A binder for this site on an alphaproteobacterial superoxide dismutase has to suit two kinds of chemistry at once. A helix and its neighbouring strands and loops expose a small hydrophobic patch among glutamates, serines and a lysine. Covering the patch also takes water away from those polar groups, which then need new partners.

The target sequence is: MKVFVIATRNPNKPAEDFAPLMDPEADYALKLYKDGFIREIYSRTDGKGALCVVESENESSALEKLSELPLAKAGLLSFEVYGTSAYRGMIRGI

The series of variants starts from this antibody Fv: VH: QITLKESGPTLVKPTQTLTLTCTVSGFSLDDYSVHWIRQPPGKALEWLGVITGGWVKVYNAAFMSRLTITKDNSKNQVVLTMNNMDPVDTATYYCARRIKDDVALAYWGQGTLVTVSS VL: DIQMTQSPSSLSASVGDRVTITCKASQDISINLAWYQQKPGKAPKLLIYDASKRATGVPDRFSGSGYGTDFTFTISSLQPEDIATYFCQQYYYLTRTFGQGTKLEIK

In silico complex, binder last:
Amino acid sequence: MKVFVIATRNPNKPAEDFAPLMDPEADYALKLYKDGFIREIYSRTDGKGALCVVESENESSALEKLSELPLAKAGLLSFEVYGTSAYRGMIRGI
Amino acid sequence: QITLKESGPTLVKPTQTLTLTCTVSGFSLDDYSVHWIRQPPGKALEWLGVITGGWVKVYNAAFMSRLTITKDNSKNQVVLTMNNMDPVDTATYYCARRIKDDVALAYWGQGTLVTVSS
Amino acid sequence: DIQMTQSPSSLSASVGDRVTITCKASQDISINLAWYQQKPGKAPKLLIYDASKRATGVPDRFSGSGYGTDFTFTISSLQPEDIATYFCQQYYYLTRTFGQGTKLEIK
């Protein structure tokens, strides 16, 4: 399952809470990419976090893995997850 | 040994707030999600929500306006708060944990019956 | 939400019988299905997950199969201690949904 994820930084936390975790966050995200979990990741232009696409068996497994991120463990990050299946318009007549 | 135990009031009046505590043992709340599920008498189980090891919270859309899940890792406690209780909320409430390396719920508390009546 | 529909709602069988219960999902859930046993006044007990994997300590008379929308739970030789309600649960999406249950009784 491809799961589309909107990651949002906690707006009620000061920048000094994030600063020491930014490099560990990037390192762990790279690990999740190398493991085949994160397939695409982009910074949001509104500055509020990231958008990513992950490969997972189901939405619950995706959320468990995303919760391992350093910012998530510190309570500084929240996720919206949208599990998907093949779009009918792209697979009809195959 | 992995255990979960629900505790709290067994009788609540309509409109009151329910607070239930799940006390866990044999695992760290830093490492495992805890789910809340309820079962109305004679009816199917209903999933209420989850709090993850990473403090991420997800609620069933049907309950999200009046449901809060919190935890205290130092006390091994997960807390369910449900506002504006109604007689239809009468159920046995369970907390549960997933198995290692999958998301199936293998470890359940014994449950606590909460009756909502005048 | 994904609806989970079980058949039958109740079943009476003799010791030694093969028992079959089915579960139908309203949408494709791949293999993301569990089967539970619940005895009166007790918490649910996980028997099967990922459609066909037995949980630790579950006797091999309990089995599951299926993929997509149609799933089957089987007790190969019914034992007296198997009197319970059995139900399926999907976990393909975050909001988990449960079947209504099948009450199993011994003749």

Numbering runs sequentially along each chain, with no antibody numbering scheme. All structures and changes in binding described here are computed, and none was measured in a lab. Each round edits the reference, meaning the best design so far.

What does a ring do in place of leucine, with light-chain L94F? Leu94, in CDR-L3, rests against target Glu59, Ser60, Leu63 and Val81, and its backbone hydrogen-bonds to Glu59. The variant ranks worse. Its modelled placement is uncertain, but a rigid phenyl ring may fit poorly between helix and strand.

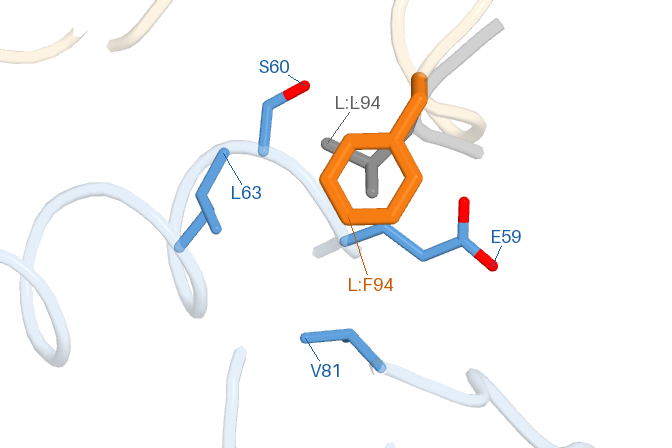
Light-chain L94F, with the old side chain in gray, the new one in orange, and target Glu59, Ser60, Leu63 and Val81 in blue. These views use one predicted model apiece and draw its polar contacts as dashes; a bond that most other predictions lack is treated as absent in the text.

Can leucine stand in for tyrosine, with light-chain Y92L? Tyr92, also in CDR-L3, lies against target Met1 and Asn58 and shares a backbone hydrogen bond with Glu59. This is a far poorer predicted binder, with no reliable bound structure. The flat ring may provide packing that supports the backbone pairing.

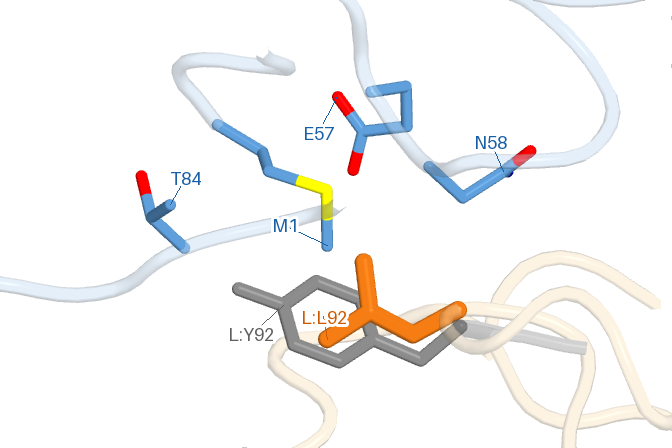
Light-chain L92 from the Y92L edit, overlaid on the reference pose near target Met1, Glu57 and Asn58.

How about heavy-chain V103L together with light-chain Y92M? Val103, in CDR-H3, touches Ser60 and Ser61 of the target helix, while Tyr92 covers target Met1 and Asn58. The pair ranks far worse and cannot be placed with confidence. Losing the ring again is a plausible cause, though either edit could be responsible.

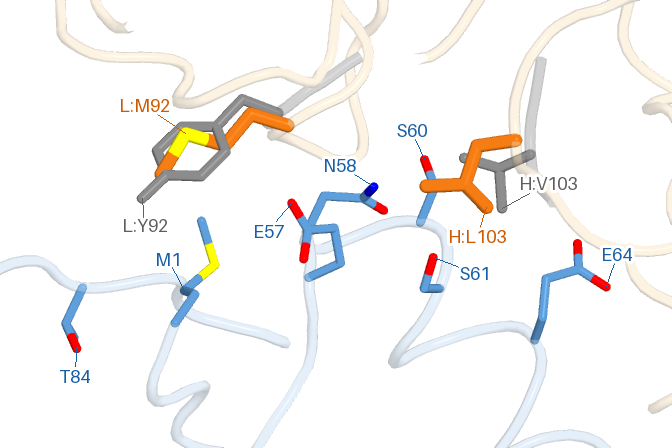
Heavy-chain V103L and light-chain Y92M, overlaid on the reference pose near target Met1, Asn58, Ser60 and Ser61.

Would the serines suit a polar neighbour, as in heavy-chain V103H? This changes only the valine that meets target Ser60 and Ser61. The edit is predicted to be harmful. The histidine's contacts are unresolved, but there may be little room for a ring so close to the helix.

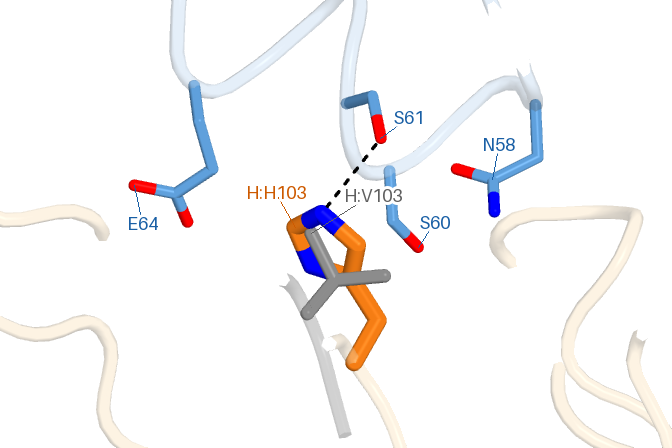
Heavy-chain V103H beside target Asn58, Ser60, Ser61 and Glu64.

What happens when light-chain Y91S shortens a CDR-L3 side chain? Tyr91 only grazes target Asn58 and Ser60. The variant ranks far worse and has no dependable binding geometry. Direct contacts do not explain so large a loss; the ring may help hold the binder's own loops in shape.

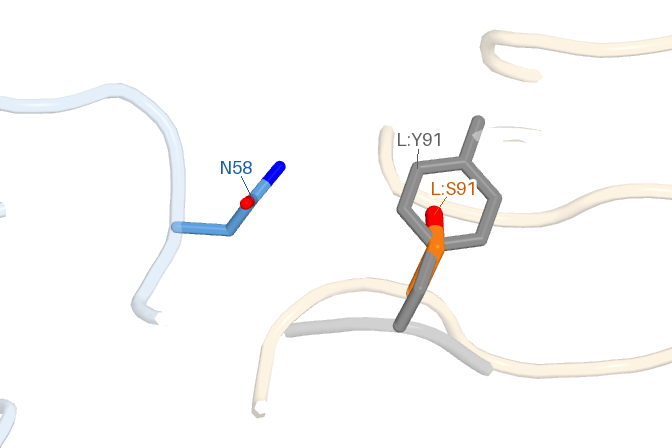
Light-chain Y91S, overlaid on the reference pose near target Asn58.

What does adding a side chain do, with heavy-chain G54Q? Gly54, in CDR-H2, sits just within reach of target Ser67, Ala72 and Lys73. The edit is predicted to destabilize the complex greatly. No clear arrangement emerges, but glutamine could crowd the target or disturb a turn that needs glycine.

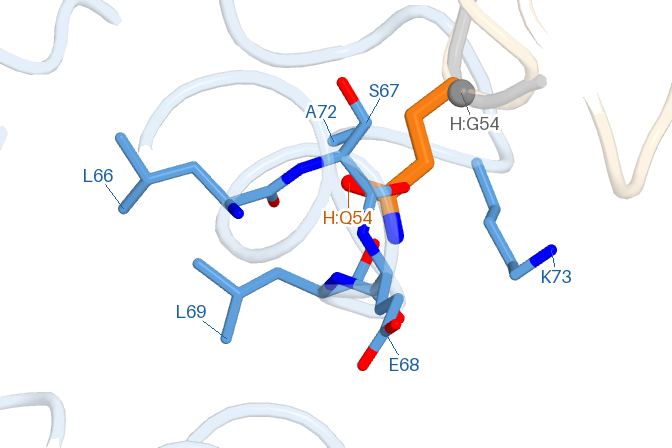
Heavy-chain G54Q, overlaid on the reference pose near target Ser67, Ala72 and Lys73.

How does a larger aromatic fare, with light-chain Y92W? The tyrosine being replaced contacts target Met1 and Asn58, beside its backbone bond to Glu59. Tryptophan makes a far poorer predicted binder, whose contacts remain uncertain. Taken with the leucine result, this suggests that tyrosine's particular size and shape, or its hydroxyl, matter.

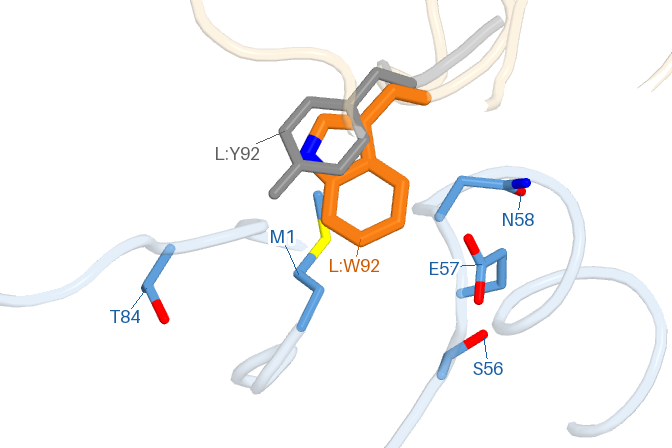
Light-chain Y92W, overlaid on the reference pose near target Met1, Glu57 and Asn58.

And a hydrophobic side chain in CDR-H2, through heavy-chain G54L? The glycine makes only glancing contact with target Ser67, Ala72 and Lys73. This variant ranks far worse, without a trustworthy placement. Since polar and nonpolar replacements both lose, the likely constraint is space or backbone geometry.

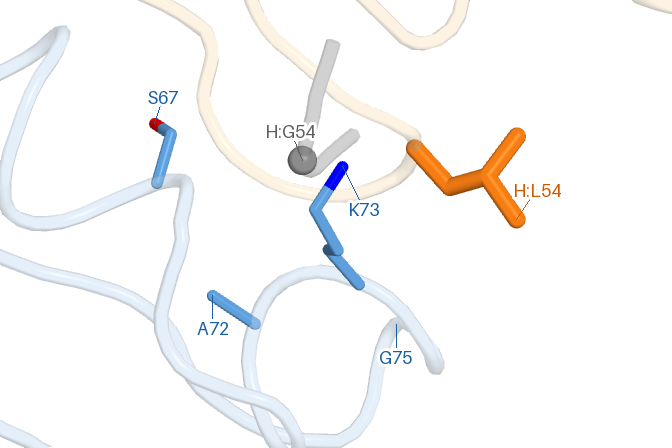
Heavy-chain G54L, overlaid on the reference pose near target Ser67, Ala72, Lys73 and Gly75.

What does a negative charge do, with light-chain L94D? Leu94 sits among target Glu59, Ser60, Leu63 and Val81. The edit is predicted to be very harmful. The bound structure is uncertain, but aspartate would give up nonpolar contact and probably repel the target's Glu59.

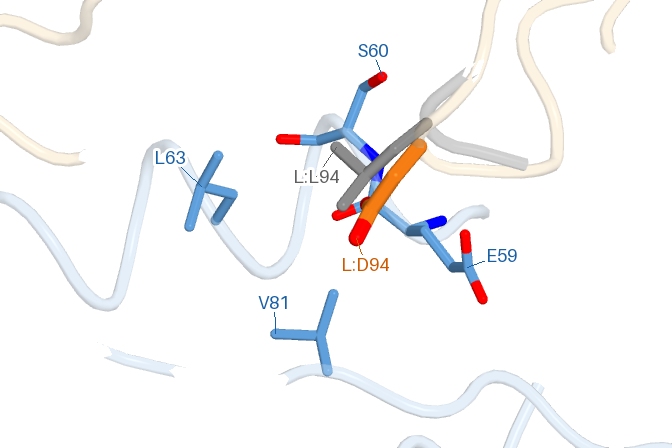
Light-chain L94D, overlaid on the reference pose near target Glu59, Ser60, Leu63 and Val81.

Does the hydrophobic patch suit a longer side chain, with heavy-chain V56M? Val56, in CDR-H2, leans on target Leu63 and Phe79. The variant ranks better and becomes the reference. Methionine keeps both contacts and reaches target Ser78, so it may cover the patch more fully. Elsewhere, heavy-chain Asp31 gains a salt bridge to target Lys73, while heavy-chain Thr52 loses its packing against target Ser67.

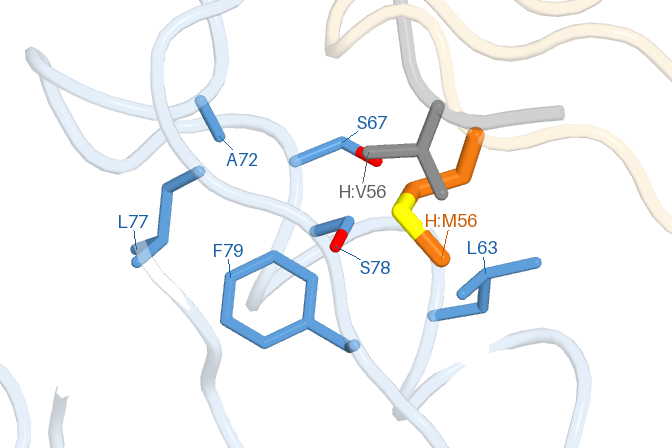
Heavy-chain V56M beside target Leu63, Ser78 and Phe79.

What comes of pairing heavy-chain W55E and M56I? Trp55 hydrogen-bonds to the backbone of target Lys73 and lies over Gly75, and Met56 touches target Leu63, Ser78 and Phe79. Together the edits are predicted to destabilize the complex severely, leaving its geometry unclear. Trading a broad indole for an acid is the more drastic change, but this round cannot separate the two.

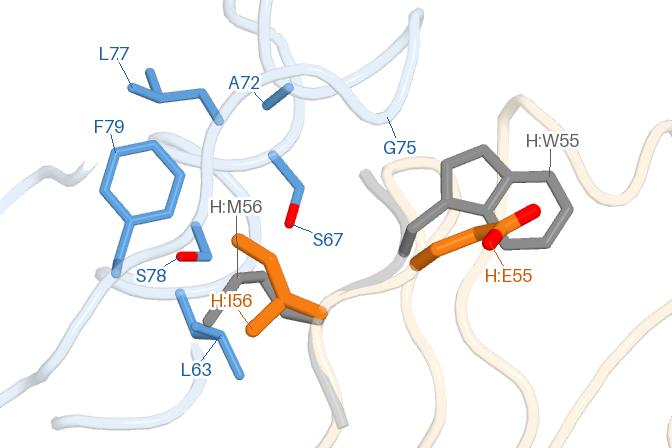
Heavy-chain W55E and M56I, overlaid on the reference pose near target Leu63, Gly75, Ser78 and Phe79.

How do heavy-chain D31Q and V103L fare together? Asp31, in CDR-H1, pairs with target Lys73, and Val103 meets target Ser60 and Ser61. The combination ranks far worse, and its contacts cannot be assigned. A lost salt bridge, crowding at the helix, or both could account for it.

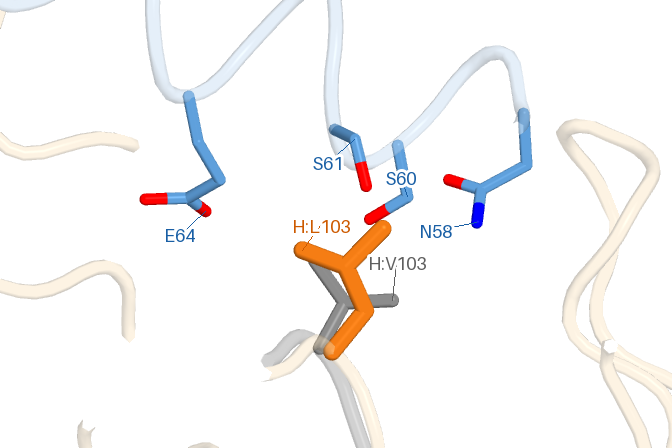
Heavy-chain V103L, overlaid on the reference pose near target Ser60, Ser61 and Glu64.

What does a positive charge do, with light-chain L94K? In the reference, Leu94 touches target Glu59 and Leu63, with a backbone hydrogen bond to Glu59. The result is a far better predicted binder, and the edit is carried forward. Lysine keeps the backbone bond and the Leu63 contact, and adds a hydrogen bond to the backbone of target Val81. Its flexible stem and charged tip probably suit this partly nonpolar, partly acidic spot in a way phenylalanine and aspartate cannot.

The surroundings shift too. Heavy-chain Gly54 gains a backbone hydrogen bond to target Ser67, and light-chain Asp50 comes close to the like-charged target Glu57. Heavy-chain Thr52 and Met56 lose their packing with target Leu63 and Ser78, respectively.

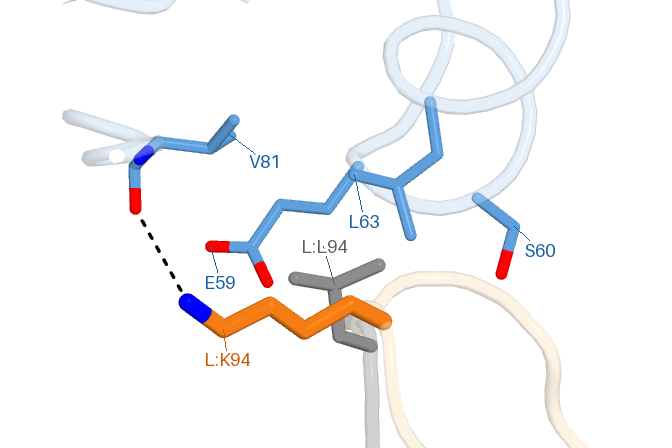
Light-chain L94K beside target Glu59, Ser60, Leu63 and Val81.

What about a small hydroxyl side chain, with heavy-chain G53S? Gly53, in CDR-H2, brushes target Ser67, Ala72 and Lys73. The edit is predicted to be harmless but no real help, so the reference stays. Serine only skims Ser67 and Lys73. The hydrogen bonds from heavy-chain Gly54 to target Ser67 and from light-chain Lys94 to target Val81 disappear, but so does the close approach of light-chain Asp50 to target Glu57. These changes may offset each other.

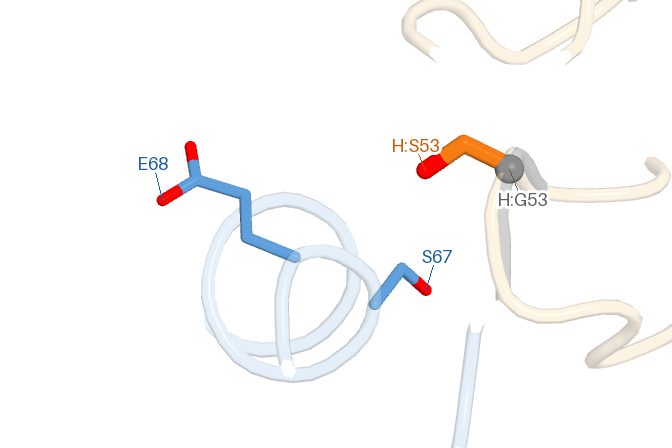
Heavy-chain G53S beside target Ser67 and Glu68.

What happens when heavy-chain M56I comes with light-chain I31K? Met56 rests on target Leu63 and Phe79, while Ile31, in CDR-L1, has no consistent target contact. The pair ranks better, and both edits are kept. Isoleucine preserves methionine's contacts, and the new lysine forms a salt bridge with target Glu57. That bridge is a plausible source of the gain, though neither edit is tested alone. Isoleucine's acceptance here also points toward W55E as the problem in the earlier pair.

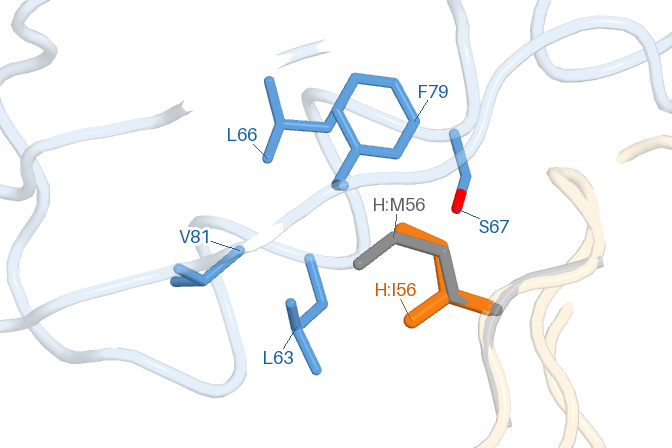
Heavy-chain M56I beside target Leu63, Leu66, Phe79 and Val81.

The best design overall carries heavy-chain V56I and light-chain I31K and L94K. It ranks far better than the start, and its interface is predicted with confidence.

Its sequence is: VH: QITLKESGPTLVKPTQTLTLTCTVSGFSLDDYSVHWIRQPPGKALEWLGVITGGWIKVYNAAFMSRLTITKDNSKNQVVLTMNNMDPVDTATYYCARRIKDDVALAYWGQGTLVTVSS VL: DIQMTQSPSSLSASVGDRVTITCKASQDISKNLAWYQQKPGKAPKLLIYDASKRATGVPDRFSGSGYGTDFTFTISSLQPEDIATYFCQQYYYKTRTFGQGTKLEIK

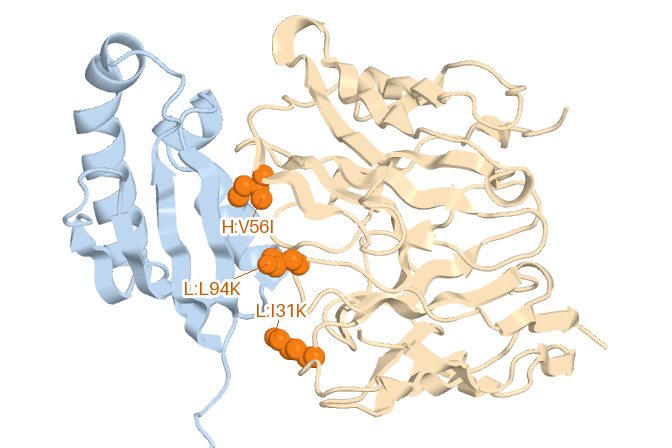
The final complex, with the target in pale blue, the binder in pale orange, and side chains that differ from the start as orange spheres.

For this target, the predictions favor an aliphatic side chain such as methionine or isoleucine at heavy-chain 56, over target Leu63 and Phe79, surrounded by complementary polar groups. Lysine suits light-chain 94, where it reaches past target Glu59 to the Val81 backbone, and probably light-chain 31, opposite target Glu57. In the modelled complex, heavy-chain Arg98 and Ser33 engage target Glu64, while heavy-chain Asp31 and Trp55 hold target Lys73.

The predictions also favor keeping tyrosine at light-chain 91 and 92, glycine at heavy-chain 54 and a compact valine at heavy-chain 103. They argue against phenylalanine or aspartate at light-chain 94 and, less directly, an acid at heavy-chain 55. Slight contact with the target is no assurance that a residue can be replaced: heavy-chain Gly53 accepts serine, but the replacements tried for heavy-chain Gly54 and light-chain Tyr91 carry a large predicted cost.